A tryptophan near the N-terminus is the most distinctive residue of this site on archaeal ribosomal protein L18e, a component of the large subunit. Its broad indole ring lies in a loop, facing a helical minibinder of 82 residues.

Target sequence: MWAEANLSKIQKYAKDGETIIVPGKVLAAGEIDKKVTVAAYSFSAKAAAAIVAAGGKTMTIRELMEENPQGSKVRIMG

Starting binder: DDDDDDEDDEAFEDVLRLVVESFKKHGSVEKMPPLARAILRYLAGHFGERRKIVYSVLLDFVENGEISDAQAKEILEALKAQ

Predicted complex (target, then binder):
């Protein structure tokens, strides 16, 4: 299955302060309260809002590649 | 699985184009930034499912003069190494 991740998967897999790449779509199923940066191809509106509400940040994969070319504390999920 | 295929193909293609742009900018797979190379390796794990997309994207870059045939071969071999 191609890369997709819901909030439950991000919550379970990610650590506070990490950056998660989803080379696909982030879906709103589940809950998130960890403060993480998520870079993805797309986000559902509900998923993006939940990530920000938890104190995290959403961005595009292009933006992440420009901001963190070394990949420090980055995980690819999916 | 059929319901997600079009969006999955679009996501794969767009991420692949970002990686090829990084390759073009840096000149070789070995010179690509570590994040871009990690994404390339992730895409390689999905090459068998998406090989038509890979060929189409690489052909576009070659036809547009953005990368050479030899460079397209280098990326293709990296994607096939999985």

All structures and binding effects described here are inferred by computation, and none has been measured. The binder's first helix lies against target Trp2, Tyr41, Ile61 and Arg62, while its second runs from target Pro69 and Met65, past Ile21 and Ile76, back to Trp2. Each variant mutates the current lead, initially the starting binder, and is compared with it.

## Early in the first helix

What does E7P/E10Q do, given that binder Glu7 has no steady target contact and Glu10 only grazes target Tyr41? Predicted binding is essentially unchanged, and the starting binder remains the lead. Pro7 and Gln10 are just as peripheral, so neither negative charge seems important.

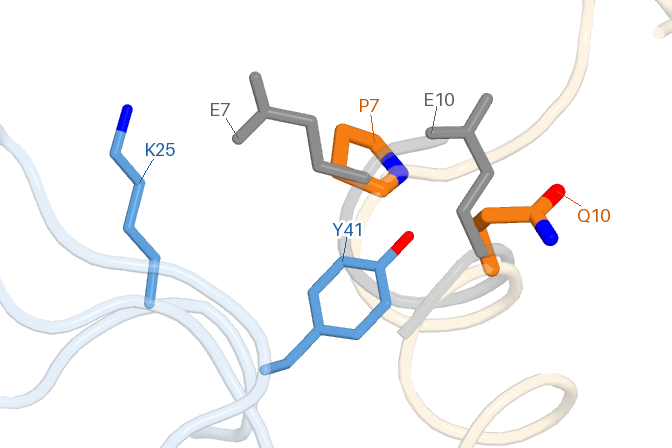
E10Q and E7P near target Lys25 and Tyr41, with old side chains gray, new ones orange and target residues blue. In every panel, a dashed line is a polar contact in that particular model; the text follows the consensus of the predictions, so the two can differ.

## Tyrosine and methionine

Binder Asp8 rests on target Trp2, and Ile39 on target Ile21 and Met65. How does D8Y/I39M fare? Predicted affinity holds level, so neither mutation is kept. Tyr8 adds target Ala3, while Met39 trades Met65 for Ile76, suggesting that a flexible hydrophobic chain can stand in for isoleucine.

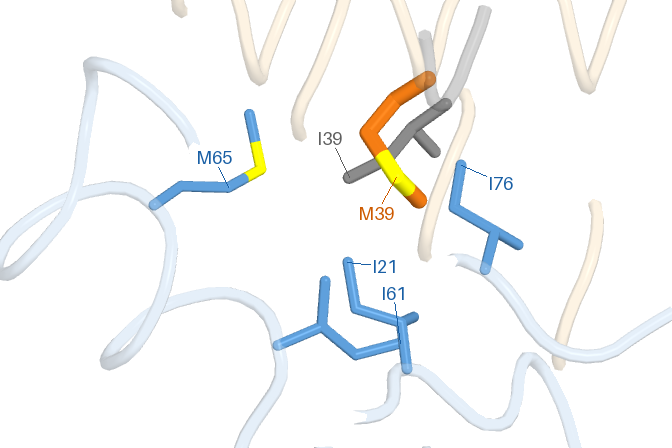
I39M among target Ile21, Ile61, Met65 and Ile76.

## Branching in the second helix

Binder Leu35 nestles among target Leu64, Met65, Pro69, Gly71 and Val74, with a backbone hydrogen bond to Pro69. Binder Tyr42 spans target Trp2, Pro23, Ile76 and Gly78. What follows from L35I/Y42T?

Predicted binding is reduced. Ile35 keeps the hydrogen bond and swaps Leu64 for Ile21, but Thr42 reaches only Ile76, and the binder's salt bridge to target Arg62 disappears. Losing the broad ring is a plausible cause, although both new residues also suit helices less well.

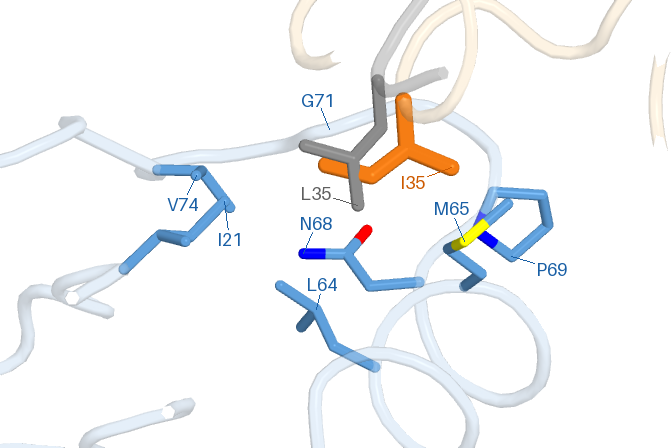
L35I beside target Ile21, Leu64, Met65, Pro69 and Val74.

## Moving the charges

What happens with L18K/E21M, when binder Leu18 lies against target Ile61 and Arg62, and binder Glu21 forms the salt bridge with that arginine? Predicted affinity decreases sharply. Lys18 touches only Arg62, and Met21 finds no lasting partner. Putting a positive charge beside the arginine while removing its negative partner probably costs the design, as may the lost packing on Ile61.

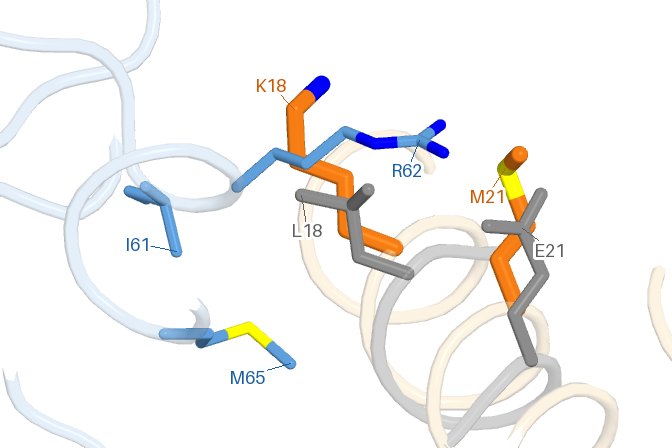
L18K and E21M opposite target Ile61, Arg62 and Met65.

## Opposite ends of the site

Binder Phe12 contacts target Trp2, and Pro33, in a binder loop, meets target Pro69. Where does F12I/P33Y lead? Predicted binding is greatly reduced, and the complex cannot be modelled with confidence. Aromatic packing or the loop's proline rigidity may be needed, but no reliable contacts are available to tell which.

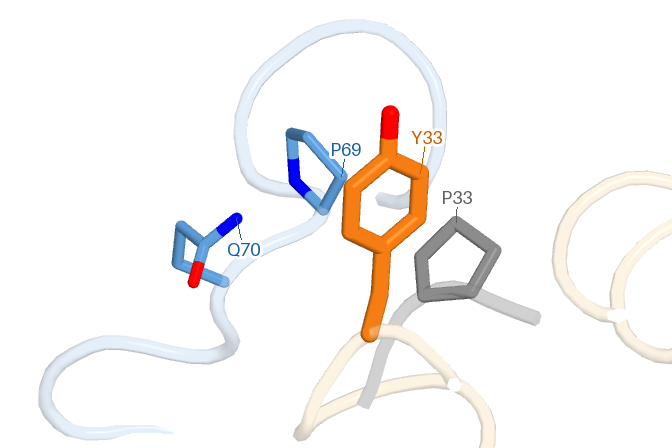
P33Y near target Pro69 and Gln70.

## One larger, one smaller

How does A11M/L35S affect binder Ala11, between target Trp2 and Tyr41, and Leu35, in its pocket by target Met65? The result is a decrease in predicted affinity. Met11 gains target Pro23 and Gly24, but Ser35 retains only Leu64 and loses the backbone hydrogen bond. Binder Pro33 and Pro34 also slip off target Pro69 and Gln70. Serine is probably too small and polar to hold this end in place.

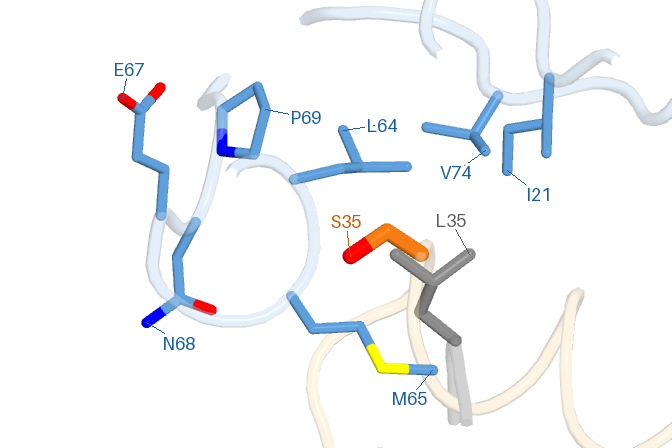
L35S beside target Leu64, Met65, Pro69 and Val74.

## The acidic N-terminus

Binder Asp4 makes no steady contact, whereas Asp8 touches target Trp2. What comes of making both hydrophobic with D4F/D8L? Predicted binding stays about the same, and the lead stands. Phe4 remains unengaged and Leu8 shifts to target Ala3, so this edge seems to offer little for a nonpolar side chain to bury.

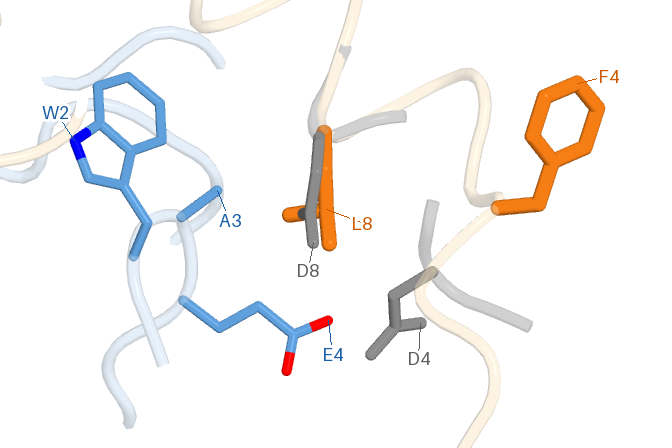
D8L and D4F near target Trp2, Ala3 and Glu4.

## Histidine and arginine

Binder Asp14 lies against target Tyr41, while binder Lys25 has no regular partner. What is the effect of D14H/K25R? Predicted affinity increases greatly, and this variant becomes the current lead. His14 still meets Tyr41, Arg25 stays clear of the target, and binder Leu43 now reaches target Trp2. An imidazole ring may suit the tyrosine better than a carboxylate does, though the contacts change little and neither mutation is tested alone.

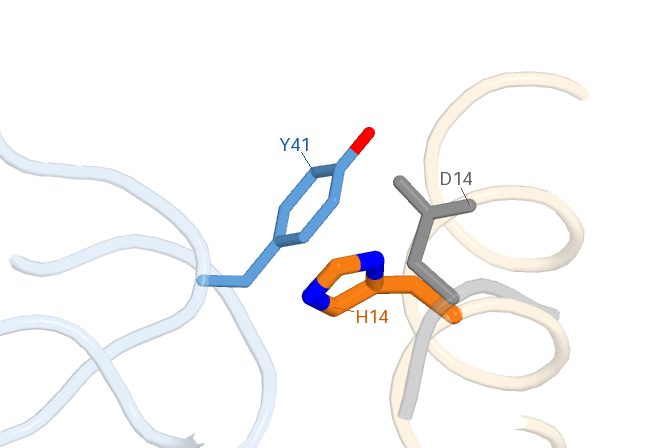
D14H against target Tyr41.

## Glutamine at position 35

With binder Leu35 in its pocket and Ala36 just brushing target Met65, how does L35Q/A36M perform? Predicted binding is much reduced. Gln35 hydrogen-bonds to the backbone of target Leu64 and Met36 settles on Met65, but the backbone bond to target Pro69 is gone, as are the contacts of binder Pro33 and Pro34. The new bond probably cannot repay the cost of placing an amide in nonpolar surroundings.

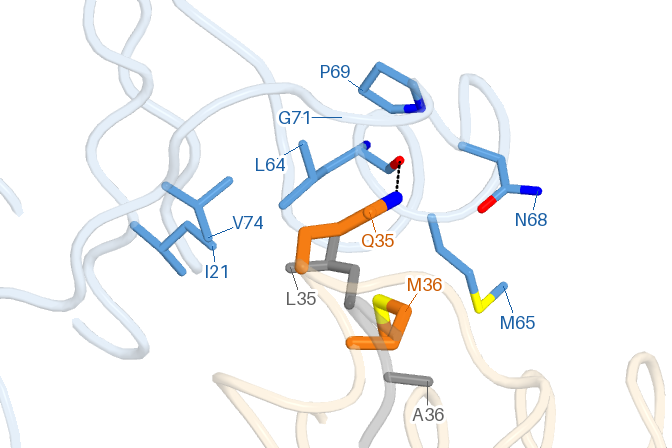
L35Q and A36M near target Leu64, Met65, Pro69 and Val74.

## A pair of leucines

In the current lead, binder Leu18 touches target Ile61, Arg62 and Met65, and Leu35 lies by Met65 too. What does L18F/L35E bring? Predicted affinity falls steeply, with no trustworthy binding arrangement. Burying a glutamate is a likely penalty, and the larger Phe18 might also crowd the target helix.

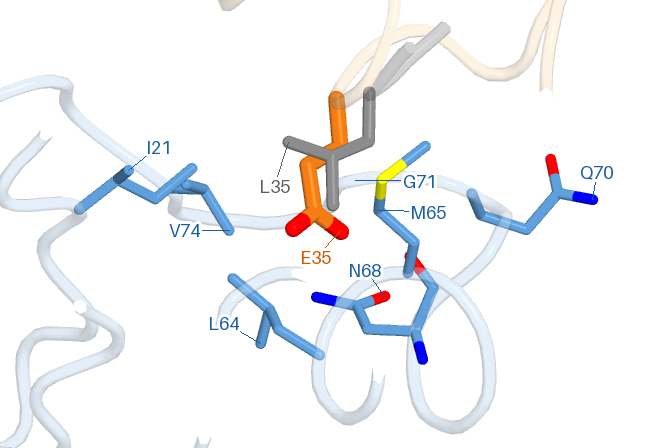
L35E near target Ile21, Leu64, Met65 and Val74.

## Lysine and glycine

What about E10K/I39G, where binder Glu10 skims target Tyr41 and Ile39 covers target Ile21 and Met65? A large decrease in predicted affinity follows. Lys10 now leans on Tyr41, but Gly39 loses hold of the target, and binder Val15 and Leu43 leave target Pro23 and Trp2. Since position 10 tolerated glutamine, glycine is the likelier cause: it removes a hydrophobic side chain and tends to loosen helices.

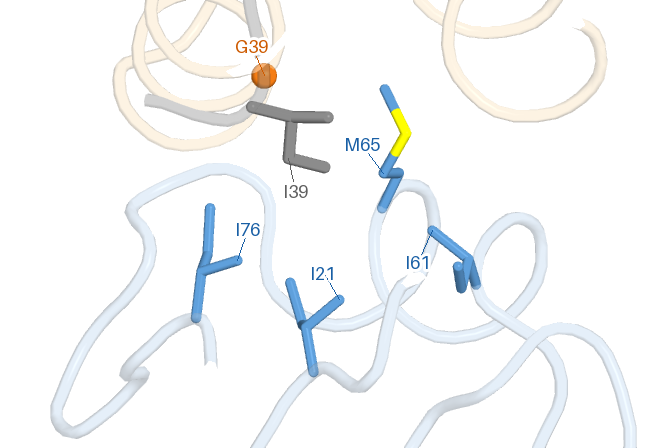
I39G facing target Ile21, Ile61, Met65 and Ile76.

## Positions 15 and 50

Binder Val15 sits on target Pro23, and Arg50 lies along target Trp2. How does V15K/R50L turn out? Predicted binding is severely reduced, and the binder's placement becomes uncertain. Lysine may be too long and charged for valine's nonpolar niche, although losing arginine's flat guanidinium group near the indole could also matter.

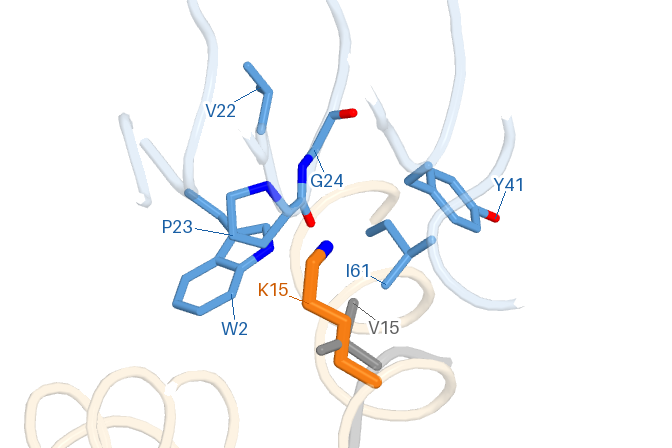
V15K, laid onto the current lead's pose, near target Trp2, Pro23, Tyr41 and Ile61.

## Phenylalanine at position 36

L35Q/A36F again replaces the pocket-filling binder Leu35 and its neighbor Ala36, which grazes target Met65. What does this pairing yield? Predicted affinity decreases heavily, and no dependable complex emerges. The glutamine shared with L35Q/A36M is a natural suspect, but both variants also enlarge position 36, so crowding remains possible.

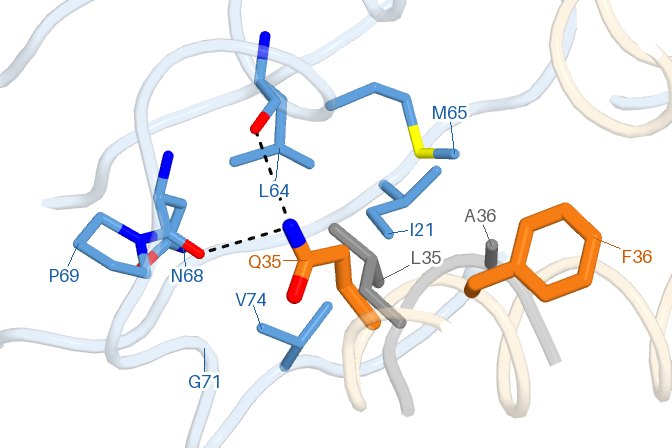
L35Q and A36F near target Leu64, Met65, Pro69 and Val74.

## Reshaping nonpolar contacts

Binder Ile39 contacts target Ile21 and Met65, and Leu43 contacts target Trp2. What changes with I39F/L43I? Predicted binding is reduced. Phe39 adds target Ile61 and Ile76, yet Ile43 loses Trp2, binder Val15 leaves target Pro23, and binder Leu35 leaves target Val74. The ring may wedge its neighbors away, so touching more residues need not mean fitting better.

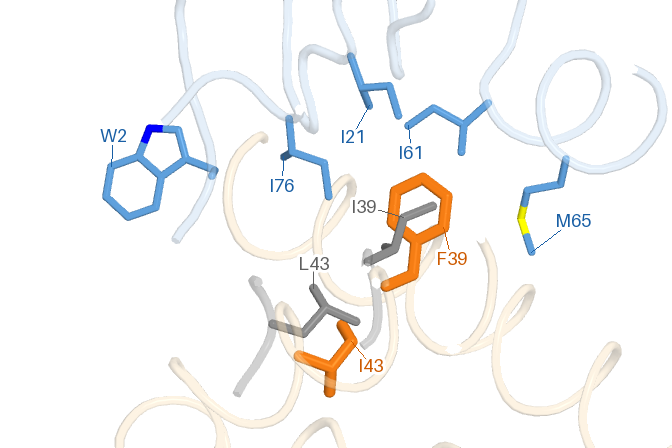
I39F and L43I with target Trp2, Ile21, Ile61, Met65 and Ile76.

## The start of the second helix

Binder Glu10 lightly touches target Tyr41, and Pro34 rests on target Gln70. How much does E10M/P34E matter? Predicted affinity scarcely moves, and neither mutation is carried forward. Met10 stays marginal, while Glu34 keeps Gln70 and gains a backbone hydrogen bond to target Pro69. Unlike proline, glutamate has a backbone NH to donate, but the bond brings no evident net benefit.

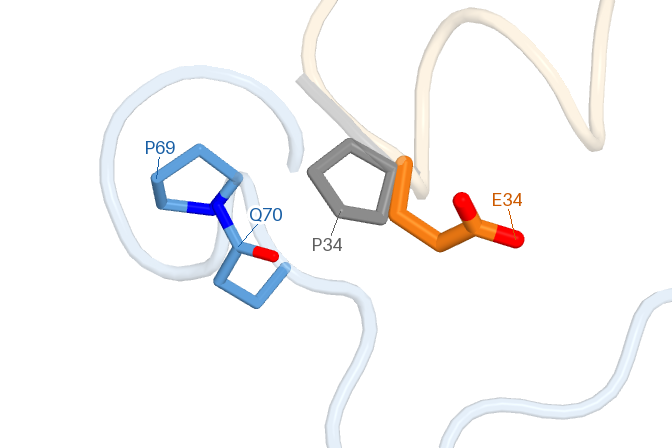
P34E beside target Pro69 and Gln70.

## Methionine and phenylalanine

Binder Ala38 only just reaches target Ile76, while Arg50 contacts target Trp2. What does A38M/R50F produce? Predicted binding is improved, making this the current lead, with D14H/K25R retained. Met38 packs against Ile76 and Phe50 against Trp2. A longer nonpolar chain probably fills spare room, and a phenyl ring is a natural partner for indole, though their separate contributions are unknown.

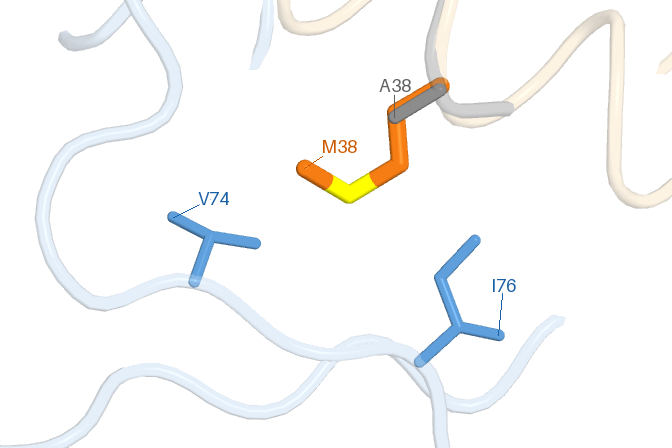
A38M beside target Val74 and Ile76.

## Positions 23 and 77

Neither binder Phe23 nor Glu77, in the third helix, has a steady target contact. Does F23V/E77D make a difference? Predicted binding is effectively unchanged, so the lead stays. Val23 and Asp77 likewise sit apart from the target, and the binder's fold apparently accommodates both.

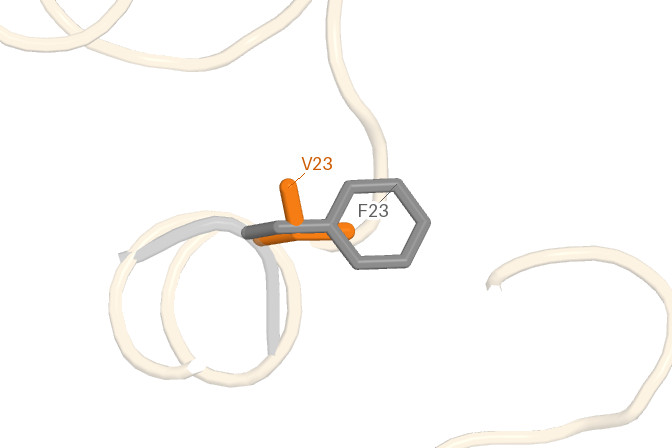
F23V, with no target residue close enough to be drawn.

## Along the first helix

What results from H14M/S22Y, with binder His14 on target Tyr41 and Ser22 grazing target Met65? Predicted affinity decreases, and the variant is set aside. Met14 still touches Tyr41, while Tyr22 packs on Met65 and hydrogen-bonds to target Glu66. These contacts do not explain the decline, though a preference for histidine at position 14 would fit both this result and D14H/K25R.

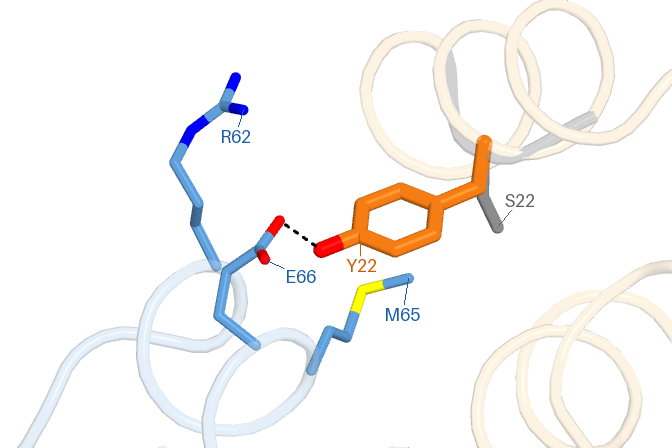
S22Y beside target Arg62, Met65 and Glu66.

## The resulting binder

The best design carries D14H/K25R/A38M/R50F. Its predicted binding is greatly improved over the start, and its interface is modelled with confidence.

Final sequence: DDDDDDEDDEAFEHVLRLVVESFKRHGSVEKMPPLARMILRYLAGHFGEFRKIVYSVLLDFVENGEISDAQAKEILEALKAQ

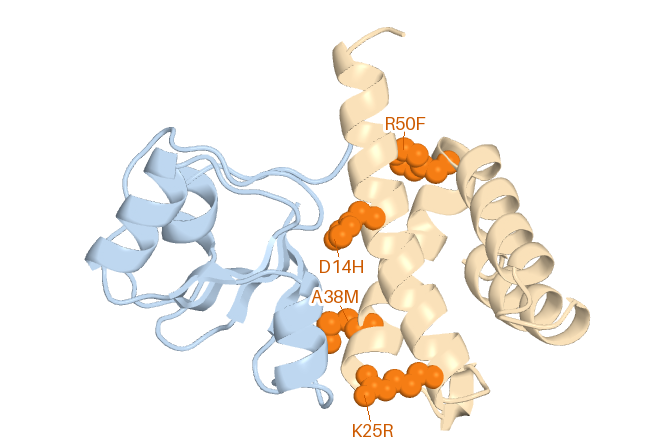
The whole final complex, with the target pale blue, the binder pale orange and side chains that differ from the start as orange spheres.

## What this target wants

Because mutations come in pairs, preferences at single positions remain inferences. The predictions favor surrounding target Trp2 with aromatic and nonpolar side chains: binder Phe12, Tyr42, Leu43, His46 and Phe50. Nearby, they favor binder His14 against target Tyr41, a compact Val15 on target Pro23, and Met38 on target Ile76.

Around target Met65, the models prefer leucine at binder position 35, with its backbone bond to target Pro69, and a medium-sized hydrophobe, isoleucine or methionine, at 39. Binder Leu18 and Glu21 offer target Ile61 and Arg62 nonpolar packing and an opposite charge, and binder Pro33 is worth keeping against Pro69. Binder positions 4, 7, 8, 10, 23, 34 and 77 appear more forgiving.

The predictions argue against polar or charged residues at binder position 35, lysine at 15 or 18, glycine or phenylalanine at 39, and shrinking Tyr42. An added contact seems useful only when the surrounding packing survives.